The starting design was a 115-residue nanobody (VHH) that found no well-defined seat on its target, a gammaproteobacterial acetoacetate metabolism regulator (a two-component response regulator, possibly just one domain of it).

Starting nanobody: QVQLVESGGGLVQAGGSLRLSCAASGFTIEENIMYWYRQAPGKEREWVAAIIDFEDRTEYADSVKGRFTISRDNAKNTVYLQMNSLKPEDTAVYYCYVILDDVYWGQGTQVTVSA

Target: MMDICKDTAKIALSQASVLISGESGTGKELIARAIHYNSRRAKGPFIKVNCAALPESLLESELFGHEKGAFTGAQTLRQGLFERANEGTLLLDEIGEMPLVLQAKLLRILQEREFERIGGHQTIKVDIRIIAATNRDLQAW

Here is the predicted structure of the unmutated complex.
Amino acid sequence: MMDICKDTAKIALSQASVLISGESGTGKELIARAIHYNSRRAKGPFIKVNCAALPESLLESELFGHEKGAFTGAQTLRQGLFERANEGTLLLDEIGEMPLVLQAKLLRILQEREFERIGGHQTIKVDIRIIAATNRDLQAW
Amino acid sequence: QVQLVESGGGLVQAGGSLRLSCAASGFTIEENIMYWYRQAPGKEREWVAAIIDFEDRTEYADSVKGRFTISRDNAKNTVYLQMNSLKPEDTAVYYCYVILDDVYWGQGTQVTVSA
């Protein structure tokens, strides 16, 4: 616990994306919250999403939002979590369960700091710190 | 300010039915994806169902598909979970959940299904 607290303080001052691995539980979320609240983004939003808990379509809809008319029933514009977490922190819990198509989109956001809503052509710039968490051995995957 | 209050839990025999309610305040449910989760004793919380913010599209975990129905009443700002053909494995605390500018959970309502 003490080593985690010391490392958390160093990571919180950085703006780099963070991967937390280890057994599932409240410990990883507590570390992510400590990173956020000891960072320069502490006054911004902190949002958690569990990638394992949702089918791909719900996860994509939450993360990216959609333009009006992007699919049947899309009657209004919806801001996704990447947009709503702007100037804050987004915790992606169980990142290993994220479908590969969405992982590719996430990588573009990490590299380019921008994305498009589902069905949209507008480029949206975001300033988000991504914290990813997993209990999987990512070396085996 | 944001609140989710679940109700309607109780004790029911296997094969029975219950309807859970989640009254929301501090935001409107109409434009948000609303979720039900549950937590069985000694287990982690797991997703059960979701209702998407338009056209009432719904999604279900495989374990409850065909038995549970999520719905909502936008005028009452309330989400429902109709649970039919209940099994002892459905015994859990059921939570309402929403993602806004932060994550919000209700306090939960206990559902107990006796054999």

All complexes were modelled, so structures and binding outcomes alike were predictions rather than measurements. Residues are numbered sequentially along each chain, not by an antibody scheme. Each nanobody mutant was built on, and compared with, the best design so far, called the template.

With p.Val103Glu in CDR3, predicted binding to the target was greatly improved. The nanobody took up a defined pose, with Glu103 lying against target Lys48 and forming a salt bridge that valine could not make. That attraction apparently outweighed the like charge of nearby target Glu29. This mutant became the template.

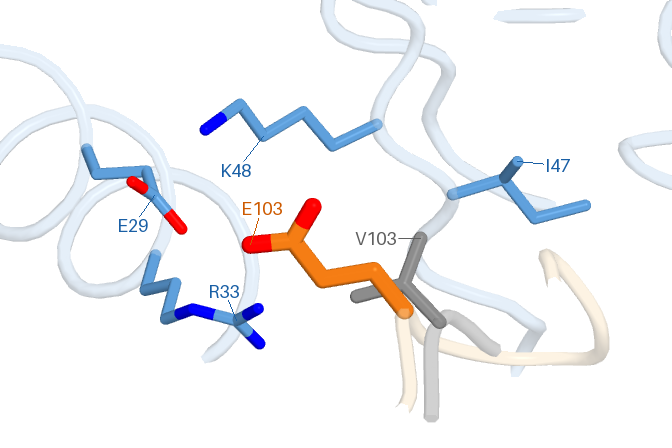
The p.Val103Glu swap, with the old side chain in gray, the new one in orange, and target Glu29, Arg33, Ile47 and Lys48 in blue. Only one of the repeated predictions is pictured each time, with dashes for its possible hydrogen bonds; only those that persist from model to model count as bonds in the text.

For the mutant combining p.Tyr35Ser in CDR1 and p.Tyr97Leu in CDR3, computed affinity fell sharply. In the template, Tyr35 rested against target Leu54 and Glu62 and hydrogen-bonded to the latter, while Tyr97 only grazed target Lys48. The mutant had no reliable pose. Serine's short reach was a plausible cause, though the swaps were not separated, and neither was kept.

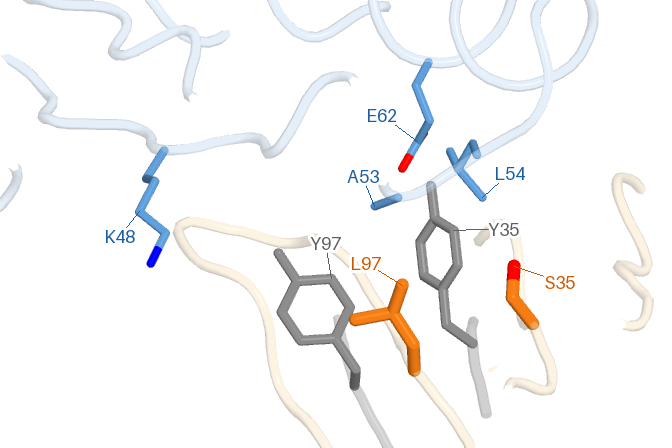
The p.Tyr35Ser and p.Tyr97Leu swaps beside target Lys48, Ala53, Leu54 and Glu62.

Together, p.Phe54Gln and p.Arg57Tyr in CDR2 made the nanobody a tighter predicted binder. Phe54 had skimmed target Gly73, Gln75 and Thr76, whereas Gln54 made no lasting contact. Arg57 had only brushed target Ser57 and Phe71, but Tyr57 settled against Phe71 and Thr72. That aromatic packing may have offset the loss of binder Asp53's packing and salt bridge with target Arg78. Both swaps were carried forward.

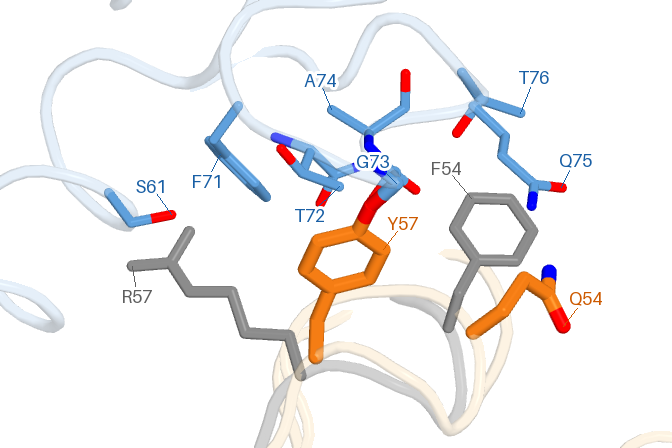
The p.Phe54Gln and p.Arg57Tyr swaps along the target loop from Phe71 to Thr76.

Modelled binding was improved by p.Ile52Phe in CDR2. Isoleucine had contacted target Leu58, and the larger ring also reached Ser61, suggesting a fuller fit against that helix. Elsewhere, binder Asp53 regained its packing and salt bridge with target Arg78, binder Ile99 met target Leu54, and binder Ile33 left target Ser61. Phe52 joined the template.

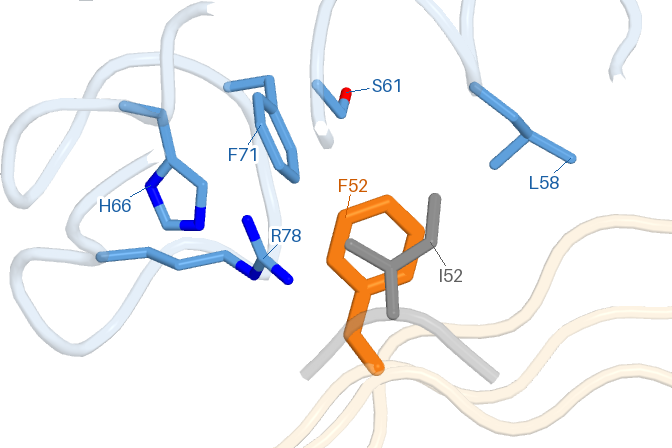
The p.Ile52Phe swap among target Leu58, Ser61, His66, Phe71 and Arg78.

With p.Glu31Asp in CDR1 and p.Leu100Ile in CDR3, predicted affinity rose. Glu31 had no steady partner, while Asp31 lightly touched target Arg84. Binder position 100 traded a glancing contact with target Ile47 for a backbone hydrogen bond to Arg84. The β-branched isoleucine may have positioned the backbone better, but either swap could have contributed, and both were kept.

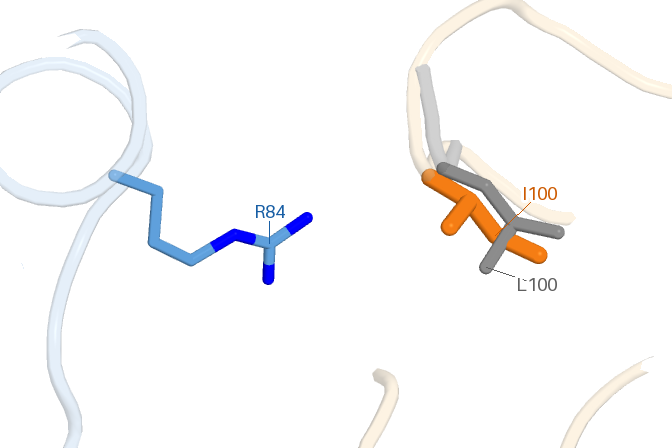
The p.Leu100Ile swap next to target Arg84.

The swap p.Tyr35Met was predicted to make a much looser binder. Methionine preserved tyrosine's packing against target Leu54 and Leu58 but lost both the packing and the hydrogen bond with Glu62. Hydrophobic contact alone therefore seemed insufficient where the target set a carboxylate beside its leucines. The template kept Tyr35.

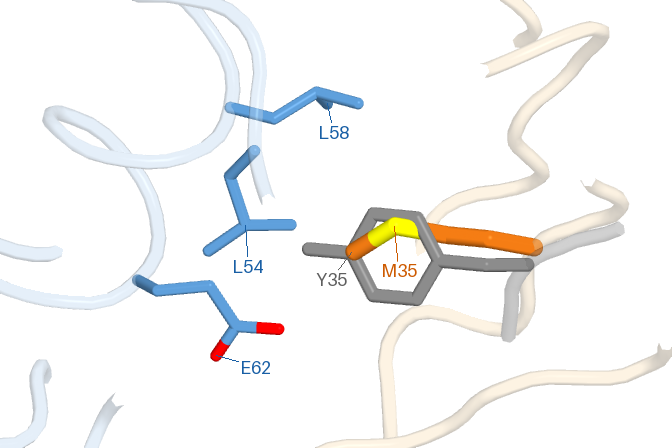
The p.Tyr35Met swap facing target Leu54, Leu58 and Glu62.

Under p.Gln54Asp and the reversion p.Ile100Leu, computed binding was impaired. Gln54 had only skirted target Thr76, whereas Asp54 lay against Gln75 and Thr76 and hydrogen-bonded to the Thr76 backbone. However, binder Glu55 lost its hydrogen bonds to target His66 and the Gln75 backbone. Leu100 also gave up the backbone bond to target Arg84, merely grazing it, Ile47 and Leu81. The losses apparently outweighed the gains, and the pair was dropped.

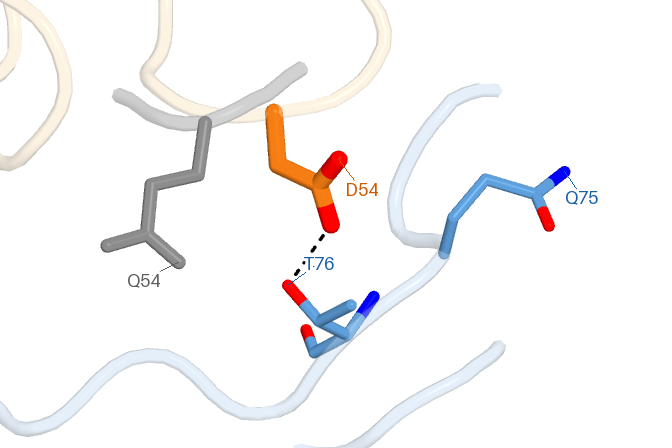
The p.Gln54Asp swap beside target Gln75 and Thr76.

For the CDR2 mutant carrying p.Phe52Thr and p.Glu59Tyr, expected affinity fell steeply. Phe52 had covered target Leu58 and Ser61, and Glu59 had hydrogen-bonded to target Ser57. No dependable pose remained, perhaps because both swaps disturbed the hold on the same helix. The template was unchanged.

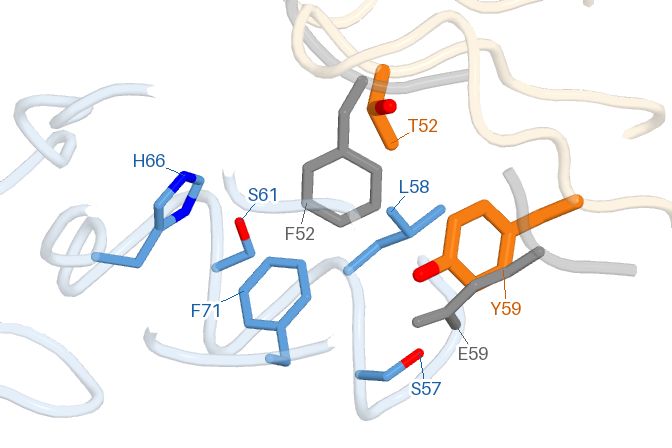
The p.Phe52Thr and p.Glu59Tyr swaps with target Ser57, Leu58, Ser61, His66 and Phe71.

Combining p.Tyr35His and p.Tyr97Gln gave a far looser predicted binder, with no settled placement. The template's Tyr35 spanned target Leu54, Leu58 and Glu62, while Tyr97 made slight contact with target Ala53 and Leu54. Histidine can donate a hydrogen bond, but its shorter, more polar side chain may not have spanned the same patch. Gln97 could also have mattered, and neither swap was retained.

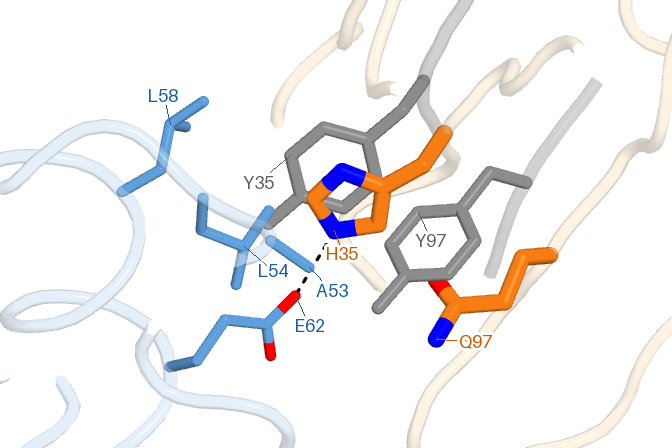
The p.Tyr35His and p.Tyr97Gln swaps near target Ala53, Leu54, Leu58 and Glu62.

Predicted binding was severely impaired by p.Tyr35Arg with p.Tyr97Arg, which replaced the same tyrosines. Arginine might in principle have paired with target Glu62, but no convincing complex emerged. Flexible, charged side chains probably suited the neighbouring target leucines poorly. The template stood.

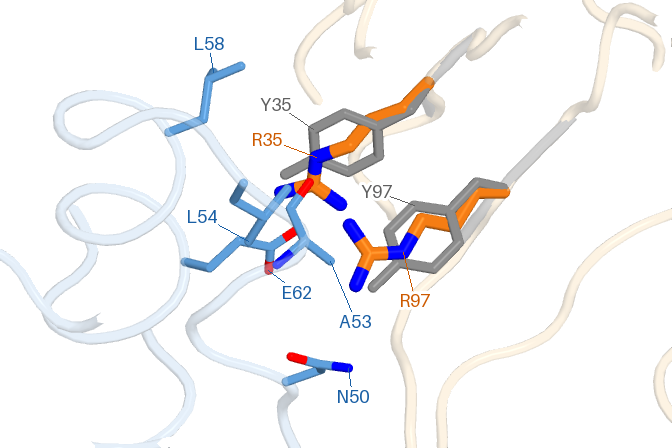
The p.Tyr35Arg and p.Tyr97Arg mutant laid onto the template's pose, with target Asn50, Ala53, Leu54, Leu58 and Glu62.

For the p.Asp101Phe mutant in CDR3, modelled affinity fell. The main-chain hydrogen bond from this position to the backbone of target Lys48 survived, and binder Ile99 gained contact with target Leu81, but binder Asp102 lost its salt bridge to Lys48. The bulky ring may have unsettled this acidic stretch, and it was not adopted.

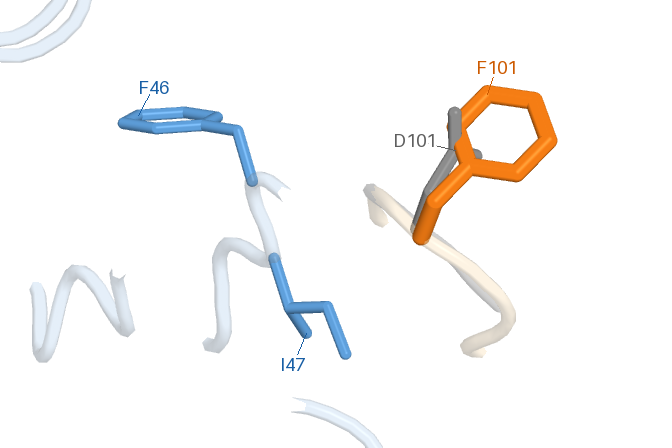
The p.Asp101Phe swap beside target Phe46 and Ile47.

The pair p.Tyr35Trp and p.Glu55Leu was expected to make the nanobody a much looser binder, and its position on the target became uncertain. Tryptophan is bulkier than Tyr35 and lacks the hydroxyl that had bonded to target Glu62. Leucine's side chain could not reproduce Glu55's hydrogen bonds to target His66 and the Gln75 backbone. Either change might have been responsible, and both were discarded.

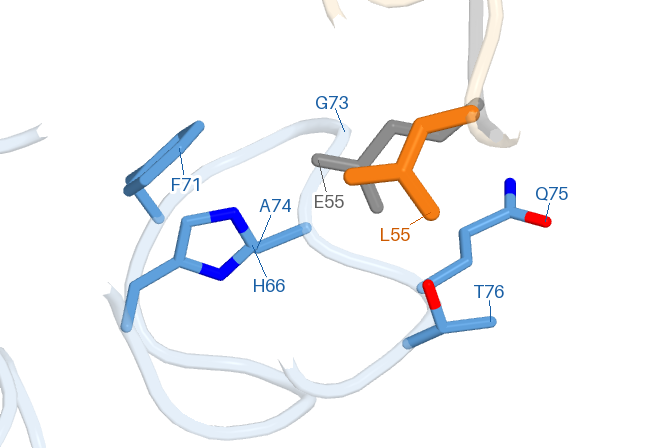
The p.Glu55Leu swap with target His66, Phe71 and Gly73 through Thr76.

Under p.Asp101Arg, computed binding was impaired. The backbone pairing with target Lys48 again persisted, while binder Glu55, over in CDR2, lost its hydrogen bond to target His66. The local contacts did not explain the result, although added positive charge may have been unwelcome near the target's lysine. Asp101 stayed.

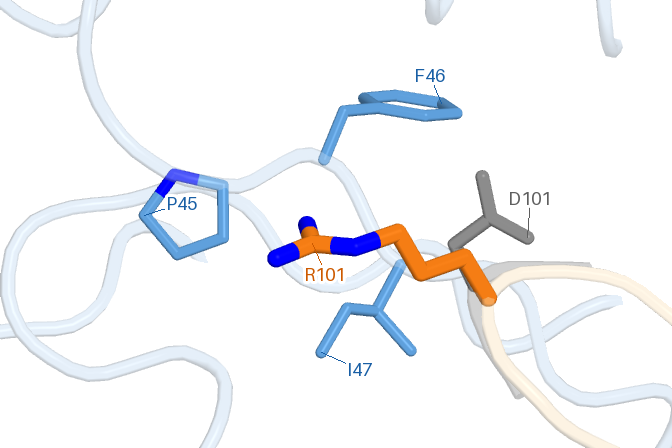
The p.Asp101Arg swap near target Pro45, Phe46 and Ile47.

For p.Tyr35Ala, predicted affinity dropped sharply, and no clear pose was found. A methyl group could hardly replace tyrosine's packing against target Leu54, Leu58 and Glu62, and offered no hydrogen bond. Made alone, this swap indicated that the modelled interface depended on that side chain. The template was retained.

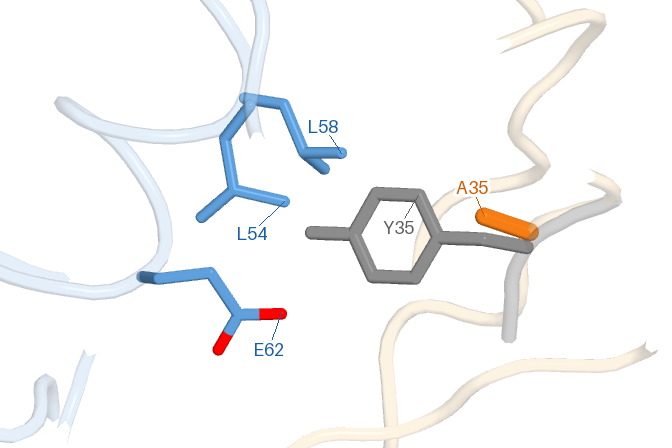
The p.Tyr35Ala swap opposite target Leu54, Leu58 and Glu62.

Together, p.Asp53Asn and p.Asp101Glu made a looser predicted binder. Asn53 still lay against target Arg78, but a hydrogen bond replaced the salt bridge. Glu101 kept the backbone bond with target Lys48, and binder Ile99 gained contact with target Leu81, while binder Glu55 lost its bonds to target His66 and Gln75. Weaker polar anchoring of CDR2 was a plausible cause, though Glu101 could not be excluded. Neither swap was kept.

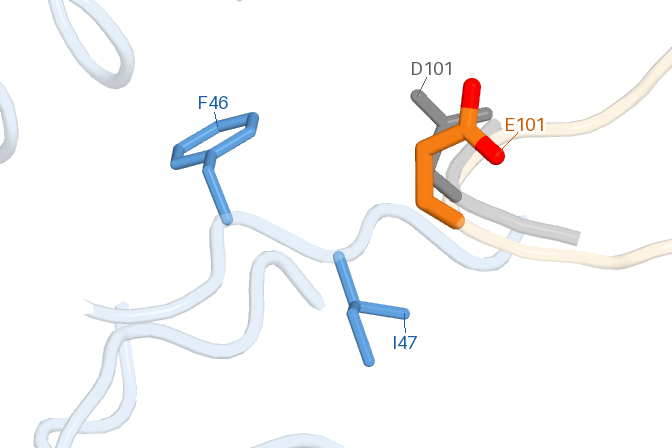
The p.Asp101Glu swap alongside target Phe46 and Ile47.

The best design overall carried p.Glu31Asp, p.Ile52Phe, p.Phe54Gln, p.Arg57Tyr, p.Leu100Ile and p.Val103Glu. Its interface was modelled with confidence, and its predicted binding was far better than that of the starting nanobody.

Final nanobody: QVQLVESGGGLVQAGGSLRLSCAASGFTIEDNIMYWYRQAPGKEREWVAAIFDQEDYTEYADSVKGRFTISRDNAKNTVYLQMNSLKPEDTAVYYCYVIIDDEYWGQGTQVTVSA

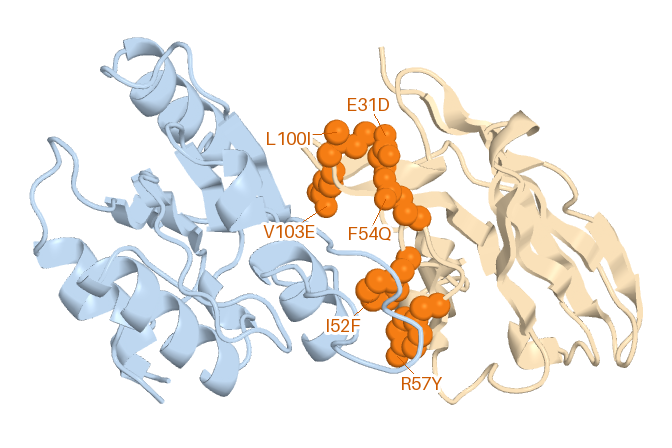
The whole final complex, with the target in pale blue, the nanobody in pale orange, and side chains that differ from the start as orange spheres.

Against this target, the predictions favored a hydrophobic centre with polar anchors around it. Binder Tyr35, Trp47, Ala50, Phe52 and Ile99 covered the target patch of Leu54, Pro55 and Leu58, with binder Tyr37 bonded to the adjacent Ala53 backbone. Position 35 called for tyrosine, which combined ring packing with a hydrogen bond to target Glu62. Position 52 did best with phenylalanine, and Tyr57, gained in a paired swap, supplied a ring against target Phe71.

Around that centre, the models favored acidic binder side chains: Asp53 for target Arg78, Glu55 for His66 and the Gln75 backbone, Glu59 for Ser57, Asp102 for Arg33 and Lys48, and especially Glu103 for Lys48. The binder backbone at Ile100 and Asp101 added hydrogen bonds to target Arg84 and Lys48, respectively. The predictions argued against replacing Tyr35, putting an aromatic or basic residue at binder position 101, and gaining local contacts at the expense of established salt bridges and hydrogen bonds.